Designing an antibody against endoribonuclease L-PSP

The target is endoribonuclease L-PSP from Pectinatus, with this sequence: MEKKYNKPLQSIMDENTPMIIGPYVQAMIYGDLVFISGQIAIDPVSGKIPSDIETQVRQAIKNAEIILTQAGSSLKRAIKVNMYMTDLDDFPTINRIYQELFNISYPARSCMEVSRLPGGANFEIDIVAAK

Its binding site combines a long loop near the start of the chain, a short hydrophobic loop patch and one face of a helix. The binder is an antibody Fv that starts as: VH: QVQLQQSGADLVRPGASVKLSCTASGFTVRDNYMHWVKQRPEQGLEWIGRINPAYGDIKYAPKFQDKATLTADTSSNTAYLQLSSLTSEDTAVYYCGRLQFSGSWGQGTTLTVSS VL: DIVMTQSQKLMSTSVGDRVSITCKASQIIGLLVAWYQQKPGQSPKPLIYLKDERATGVPDRFTGSGSGTDFTLTINNVQSDDLADYFCLQSLQTPWTFGAGTKLELK

Computed backbone of the complex, before any changes:
Amino acid sequence: MEKKYNKPLQSIMDENTPMIIGPYVQAMIYGDLVFISGQIAIDPVSGKIPSDIETQVRQAIKNAEIILTQAGSSLKRAIKVNMYMTDLDDFPTINRIYQELFNISYPARSCMEVSRLPGGANFEIDIVAAK
Amino acid sequence: QVQLQQSGADLVRPGASVKLSCTASGFTVRDNYMHWVKQRPEQGLEWIGRINPAYGDIKYAPKFQDKATLTADTSSNTAYLQLSSLTSEDTAVYYCGRLQFSGSWGQGTTLTVSS
Amino acid sequence: DIVMTQSQKLMSTSVGDRVSITCKASQIIGLLVAWYQQKPGQSPKPLIYLKDERATGVPDRFTGSGSGTDFTLTINNVQSDDLADYFCLQSLQTPWTFGAGTKLELK
């Protein structure tokens, strides 16, 4: 009997999201679940990361929202969020902006301090969401 | 200073083929999605397709799939739109551009197909 | 194909007015909408991307808004230089599709 649980894997590599050159995709879709790669605050127009933590949080979450939208999802459909920051003293600021942007629907969440993030970023977020 | 310089106006006969060019400066065609758009006064803006050489990603709108061929020459930083079997319906202005985000458009190329 | 409908083909206004140009998608497209301005003989100029982000050099009197399927470009304090055609574009799925346009003219 052939197994019927194998849903096709789908990846997101569309121009609506920041172009990547590396051994990963912007998102993977499995059935109704969307897994996005960690997002840092790369401005899609300039290619630069802003220095201000509030601006970084807003940009990183916006970058995640773009990927979720392309995958047929949204921030409202988030199931699990992981947040990474280089300075836990920034948490009150990060949390305020997070609350503003996730507003009505709060996913499960983990937060942690890390030594460094790619590109010299101070904030990174990844999300698992439902389609 | 991003610029997209398109080839000049062309007058061609029905049944011929034409290849329109779009040369970029300020960014690399290899690493960007380059789009082509057709504009006629009565039909508005019609998306033809896009190409990104680094991903090997070429997509066409269904109505242009047998009409248009998108290519790029990364050594000259130039994208191309080839149109085949020209008819009067192909008379239009053709734009190249980066359309996502705060992108930019070329100046357009006027193609006239006349017997 | 996703159809982008701009129900207002022509709008007449006066300098200093507030104008709202609408665009409706035939299915939910989220934030994947852009707005373009085009003057006669010129290529389209980007105004708004990702629903509400202003392109570089666009005055803050241009704003984008909306959600789901209903999107609006608002021009506050209309200037004579704003007389042009305005098009929406969806970028959720190929083929990318434009609205038919809204022409803005002075009374």

The long loop contributes Met13 through Gly22, plus Tyr24 and Val25. Pro44 and Val45 form the patch, and the helix presents Lys62, Glu65, Ile66, Thr69 and Gln70. Target residues carry no prefix, while H: and L: mark the antibody's heavy and light chains, each numbered sequentially.

All structures here are generated by a model, and every effect on binding is predicted from them, not measured. Each step alters the running best, initially the starting design.

Problem. What follows from H:Gln100→Gly in CDR-H3 and L:Leu31→Met in CDR-L1?

Solution. Predicted affinity falls, so the starting design stays. Glycine gives up the glutamine's packing against Glu15. Methionine keeps the leucine's contacts with Glu65 and Ile66 but loses Lys62 and Thr69. Elsewhere, H:Tyr55 lets go of Met19 and the Ile20 backbone.

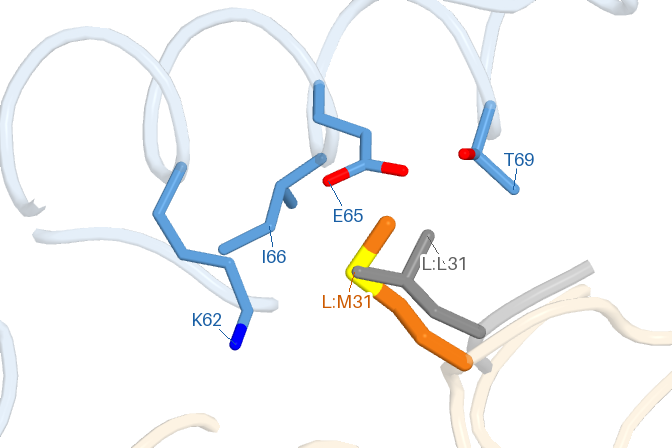
L:Leu31→Met, with the old side chain gray, the new one orange, and target residues Lys62, Glu65, Ile66 and Thr69 blue. The close-ups each come from a single predicted structure, whose polar contacts are dashed; a bond that most other predictions lack is treated as absent in the text.

Problem. How does the design respond to H:Phe101→Pro and H:Ser102→Asn in CDR-H3, with L:Glu53→Asp in CDR-L2?

Solution. Predicted affinity is about level, and nothing is kept. Phenylalanine lies against Asn16, Thr17 and Pro44, whereas proline covers Pro44 and Val45. Asparagine meets Val45 as serine does, and aspartate preserves the salt bridge to Lys62, so much of the chemistry survives.

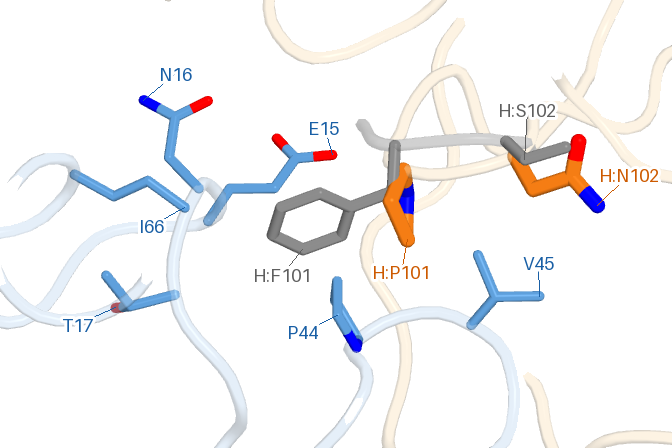
H:Phe101→Pro and H:Ser102→Asn near Asn16, Thr17, Pro44 and Val45.

Problem. What about H:Tyr55→Arg in CDR-H2, H:Ser102→Asn, and L:Trp96→Arg in CDR-L3?

Solution. Again predicted affinity hardly moves, and the start is retained. H:Arg55 keeps the tyrosine's Met13 contact and hydrogen bond to the Ile20 backbone, but loses Met19. H:Asn102 still meets Val45. L:Arg96 trades packing on Glu15 for a salt bridge to Asp14, which H:Arg50 now also reaches. Gains and losses may cancel.

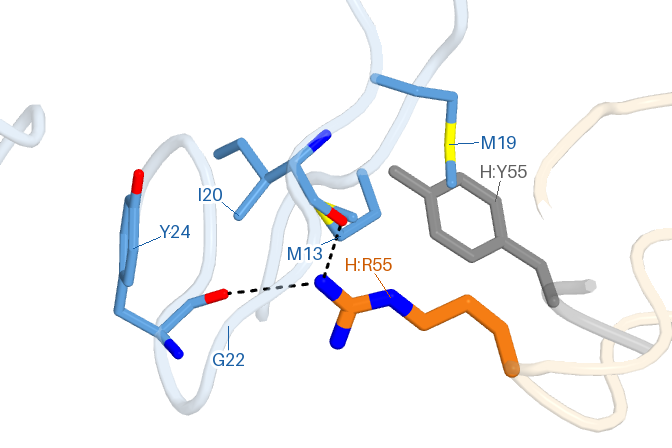
H:Tyr55→Arg beside Met13, Met19 and Ile20.

Problem. What if H:Tyr55→Arg and L:Trp96→Arg come with H:Tyr33→Phe in CDR-H1?

Solution. This set lowers predicted affinity and is dropped. Phenylalanine retains the contact with Glu15, and L:Arg96 forms a salt bridge to that residue in place of tryptophan's packing. H:Arg55 touches Met13 and Met19 but lacks the hydrogen bond to Ile20, one possible cost.

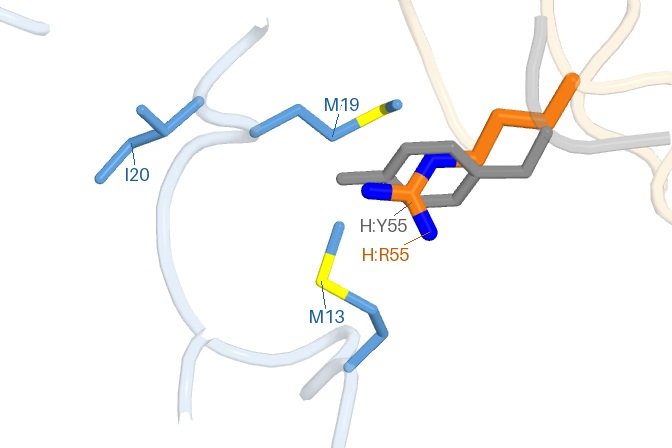
H:Tyr55→Arg with Met13, Met19 and Ile20.

Problem. What comes of H:Asn52→Leu in CDR-H2, with L:Ser91→Thr and L:Trp96→Arg in CDR-L3?

Solution. Predicted affinity rises sharply, and all three replacements enter the running best. Where asparagine only grazes Met19, leucine settles against Met19 and Ile21, a hydrophobic match. Threonine preserves serine's hydrogen bonds to Asn16, and arginine exchanges Glu15 packing for a salt bridge to Asp14.

Nearby, H:Asp31 gains Ile21, and H:Tyr33 gains Asp14 and Met19. H:Tyr55 leaves Met19 and Ile20, now resting on Met13 and Ile21 and hydrogen bonding to the backbone of Gly22 and Tyr24. Since L:Arg96 brings no net gain in earlier combinations, leucine is a plausible driver, though no step isolates it.

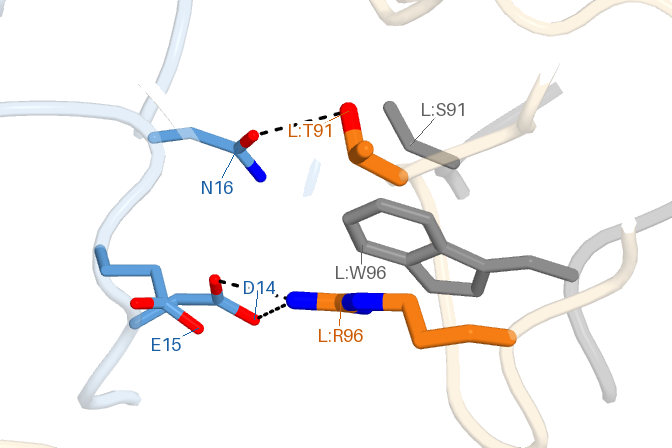
L:Trp96→Arg and L:Ser91→Thr near Asp14, Glu15 and Asn16.

Problem. On this new running best, what do H:Phe101→Leu and, in CDR-L3, L:Leu92→Phe do?

Solution. They bring a large fall in predicted affinity and are discarded. H:Leu101 holds Asn16 and Pro44 but misses Thr17. L:Phe92 adds packing and a backbone hydrogen bond with Gln70 to the existing Thr69 contact. Meanwhile H:Asp31 loses Ile21, and H:Tyr33 loses Asp14 and its hydrogen bond to the Met13 backbone. Extra helix contact seems a poor exchange for the long loop.

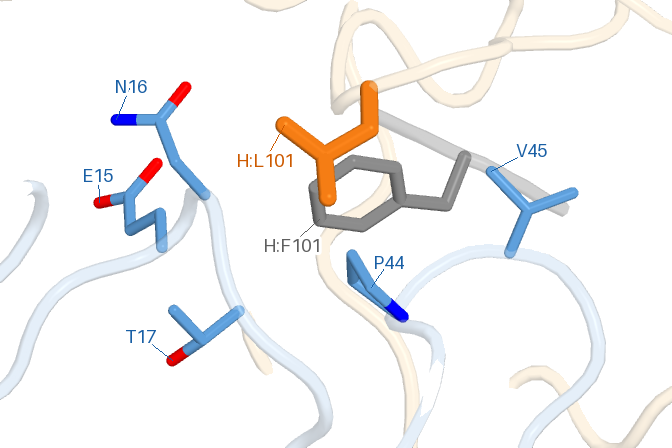
H:Phe101→Leu among Asn16, Thr17 and Pro44.

Problem. How does the design fare with H:Leu99→Asn in CDR-H3, L:Leu31→Tyr and L:Leu92→Trp?

Solution. Predicted affinity falls steeply, leaving the running best unchanged. Asparagine loses a marginal contact with Glu15. Tyrosine reaches Lys62 as well as Ile66, and tryptophan keeps Thr69 while adding a backbone hydrogen bond to Gln70. However, H:Tyr33 parts from Met13, Asp14 and Met19, again suggesting a loosened hold on the loop.

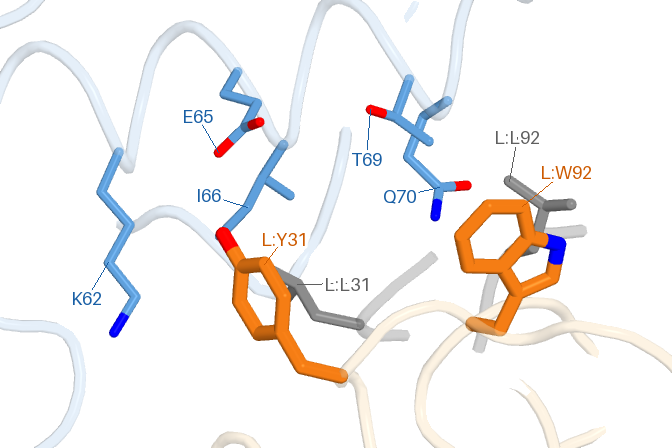
L:Leu31→Tyr and L:Leu92→Trp along Lys62, Ile66, Thr69 and Gln70.

Problem. What is the effect of H:Phe101→Gly with L:Leu32→Thr in CDR-L1?

Solution. The pair reduces predicted affinity and is not kept. Glycine has no side chain to fill the ring's place against Asn16, Thr17 and Pro44, and threonine only brushes Asn16, where leucine packs. A new contact between L:Leu50 and Asn16 apparently cannot compensate.

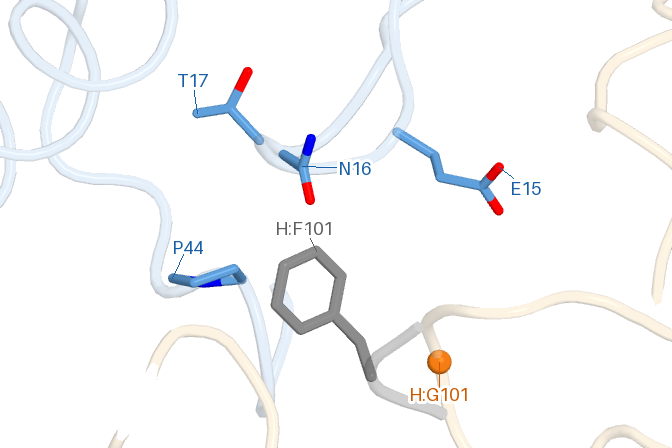
H:Phe101→Gly beside Glu15, Asn16, Thr17 and Pro44.

Problem. Where do L:Arg54→Lys in CDR-L2 and L:Leu92→Tyr lead?

Solution. Predicted affinity falls, so neither carries forward. Lysine loses arginine's faint touch on Val45. Tyrosine keeps Thr69 and adds a backbone hydrogen bond to Gln70. The cost may lie farther away, where H:Arg50 loses its salt bridge to Asp14 and H:Tyr55 its hydrogen bond to Tyr24.

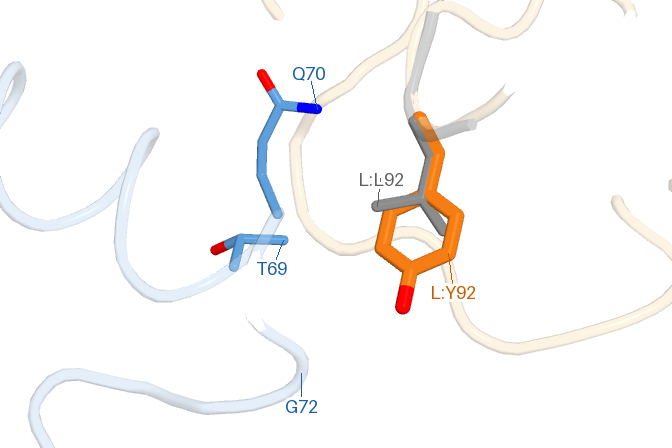
L:Leu92→Tyr near Thr69, Gln70 and Gly72.

Problem. What happens with H:Tyr55→Asp and the CDR-L2 replacements L:Glu53→Asn and L:Thr56→Ala?

Solution. A large fall in predicted affinity rules the set out. Aspartate makes none of tyrosine's contacts with Met13, Ile21, Gly22 and Tyr24, and a short, charged side chain probably suits that surface poorly. Asparagine reduces the Lys62 salt bridge to a hydrogen bond, although L:Asp52 gains a bridge there. Alanine loses only a slight contact with Val45.

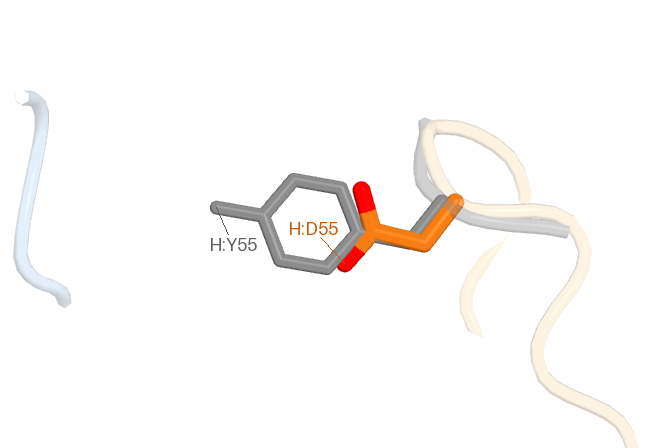
H:Tyr55→Asp, with the old binder laid onto the new pose and no target residue close enough to draw.

Problem. How do L:Thr56→Ser and L:Leu92→Met compare with the running best?

Solution. Predicted affinity is essentially unchanged, and the running best stands. Serine drops the glancing Val45 contact, while methionine keeps Thr69 and adds packing and a backbone hydrogen bond with Gln70. The long loop's contacts survive, perhaps because flexible methionine is easily accommodated.

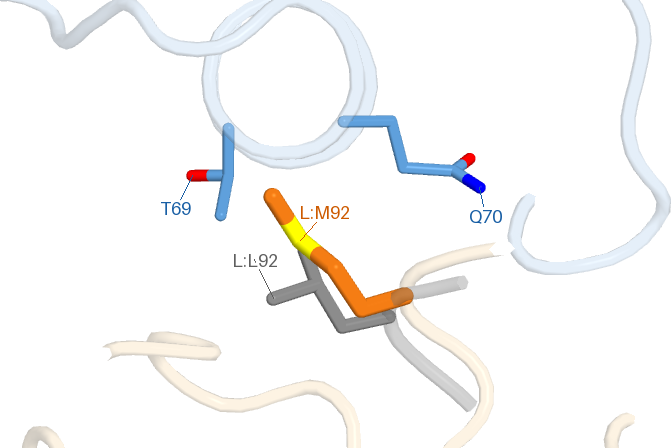
L:Leu92→Met beside Thr69 and Gln70.

Problem. What results from H:Phe101→Ser with L:Leu32→Asn?

Solution. Predicted affinity falls a long way, and both are rejected. The modelled complex is too uncertain for new contacts to be read. Both original side chains lie against Asn16, and phenylalanine also covers Thr17 and Pro44, so lost nonpolar packing is a reasonable guess.

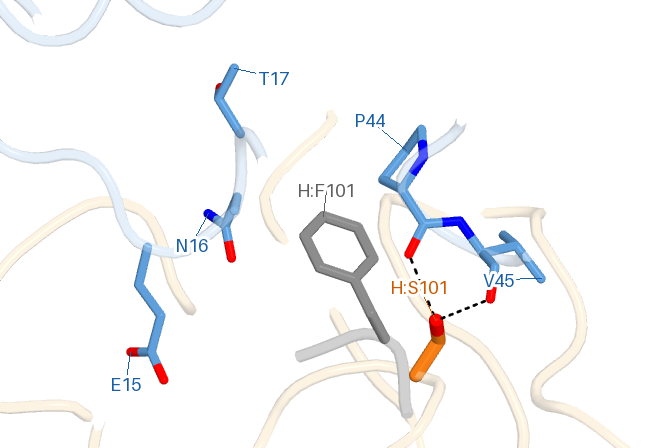
H:Phe101→Ser with Asn16, Thr17 and Pro44.

Problem. What does a step combining H:Tyr55→Ile, L:Thr56→Tyr and L:Leu92→Ile yield?

Solution. It sharply lowers predicted affinity and is set aside. H:Ile55 finds no stable contact in place of tyrosine's packing and hydrogen bonds, suggesting that hydrophobicity alone is insufficient. H:Asp31 and H:Tyr33 also lose loop contacts. L:Tyr56 loses the faint Val45 contact, while L:Ile92 keeps Thr69 and adds a backbone hydrogen bond to Gln70.

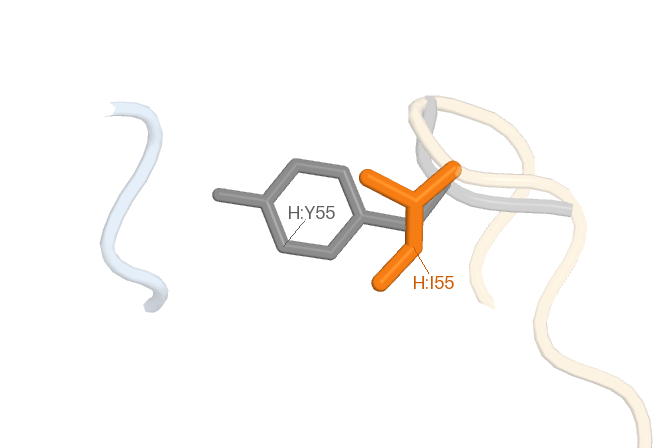
H:Tyr55→Ile, with the old binder overlaid on the new pose and no target residue within drawing range.

Problem. How does H:Tyr55→Lys fare alongside L:Arg96→Phe?

Solution. Predicted affinity falls heavily, so tyrosine and arginine stay. Lysine merely skims Met13, losing Ile21 and the hydrogen bonds to Gly22 and Tyr24. Phenylalanine rests on Glu15 but cannot replace arginine's salt bridge to Asp14. Either loss could contribute.

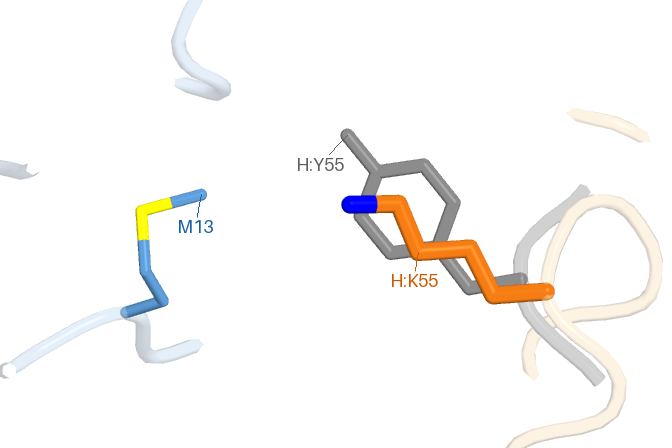
H:Tyr55→Lys near Met13, with the old binder laid onto the new pose.

Problem. What do H:Tyr55→Phe and L:Glu53→Asp change?

Solution. Predicted affinity goes down, and the pair is dropped. Aspartate maintains the Lys62 salt bridge. Phenylalanine keeps Met13 but loses Ile21 and the hydrogen bonds to Gly22 and Tyr24, which points to a role for tyrosine's hydroxyl. H:Arg50 also loses Asp14, and H:Leu52 loses Ile21.

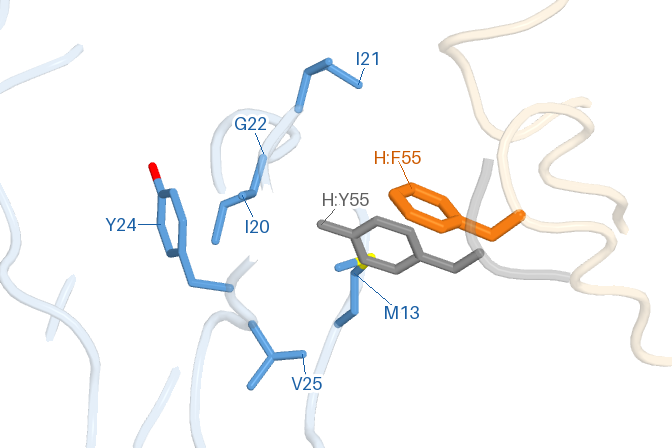
H:Tyr55→Phe among Met13, Ile21, Gly22 and Tyr24.

Problem. What follows from H:Gln100→Gly and L:Leu31→Met on the present running best?

Solution. Predicted affinity rises, and both are carried forward. Glycine gives up packing on Glu15, and methionine touches Glu65 where leucine touches Ile66. These contacts do not explain the gain. The same pair lowers predicted affinity in the starting design, so its effect depends on the surrounding sequence.

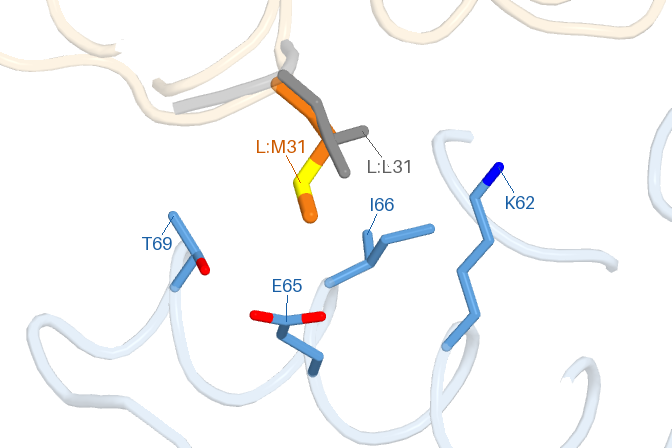
L:Leu31→Met beside Lys62, Glu65, Ile66 and Thr69.

Problem. What happens when H:Tyr55→Arg joins the reversions L:Met31→Leu and L:Thr91→Ser?

Solution. Predicted affinity falls, and none is adopted. Arginine keeps Met13 and the hydrogen bonds to Gly22 and Tyr24 but loses Ile21, as do H:Asp31 and H:Ala54. Leucine shifts contact from Glu65 to Ile66, and serine bonds to Asn16 as threonine does. Uncovering Ile21 is a plausible cause.

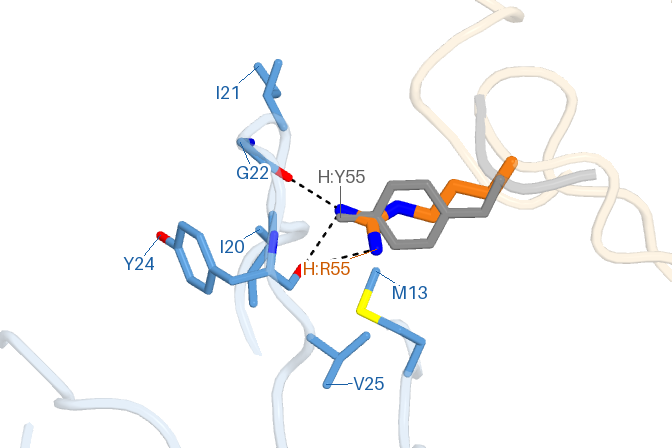
H:Tyr55→Arg near Met13, Ile21, Gly22 and Tyr24.

The overall best carries H:Asn52→Leu, H:Gln100→Gly, L:Leu31→Met, L:Ser91→Thr and L:Trp96→Arg. Its predicted affinity is far above the start's, and its interface is modelled with confidence. Its sequence is: VH: QVQLQQSGADLVRPGASVKLSCTASGFTVRDNYMHWVKQRPEQGLEWIGRILPAYGDIKYAPKFQDKATLTADTSSNTAYLQLSSLTSEDTAVYYCGRLGFSGSWGQGTTLTVSS VL: DIVMTQSQKLMSTSVGDRVSITCKASQIIGMLVAWYQQKPGQSPKPLIYLKDERATGVPDRFTGSGSGTDFTLTINNVQSDDLADYFCLQTLQTPRTFGAGTKLELK

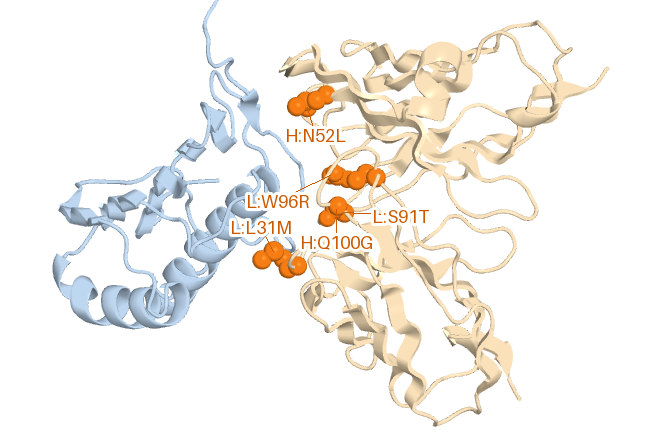
The whole final complex, with the target pale blue, the binder pale orange and side chains that differ from the start as orange spheres.

The predictions favor a binder that holds the long loop closely. Positive side chains, H:Arg50 and L:Arg96, pair with acidic Asp14 and Glu15, supported by H:Tyr33 and H:His35. H:Tyr55 supplies both a ring for Met13 and Ile21 and hydrogen bonding to the loop backbone. H:Phe101 spans Glu15 through Pro18 and reaches Pro44, while a small hydroxyl residue, L:Thr91, bonds to Asn16. Hydrophobic H:Leu52 belongs to the most favorable step, though it is not among the final design's main contacts. Along the helix, the predictions favor moderately sized nonpolar residues, L:Met31, L:Leu32 and L:Leu50, with an acid such as L:Glu53 facing Lys62.

Once the loop is held this way, the predictions disfavor replacing H:Tyr55, shrinking H:Phe101, putting an aromatic ring in place of L:Leu92, or gaining helix contacts at the loop's expense. Each of these lessons comes from replacements made in combination, so the share owed to any single position remains an inference.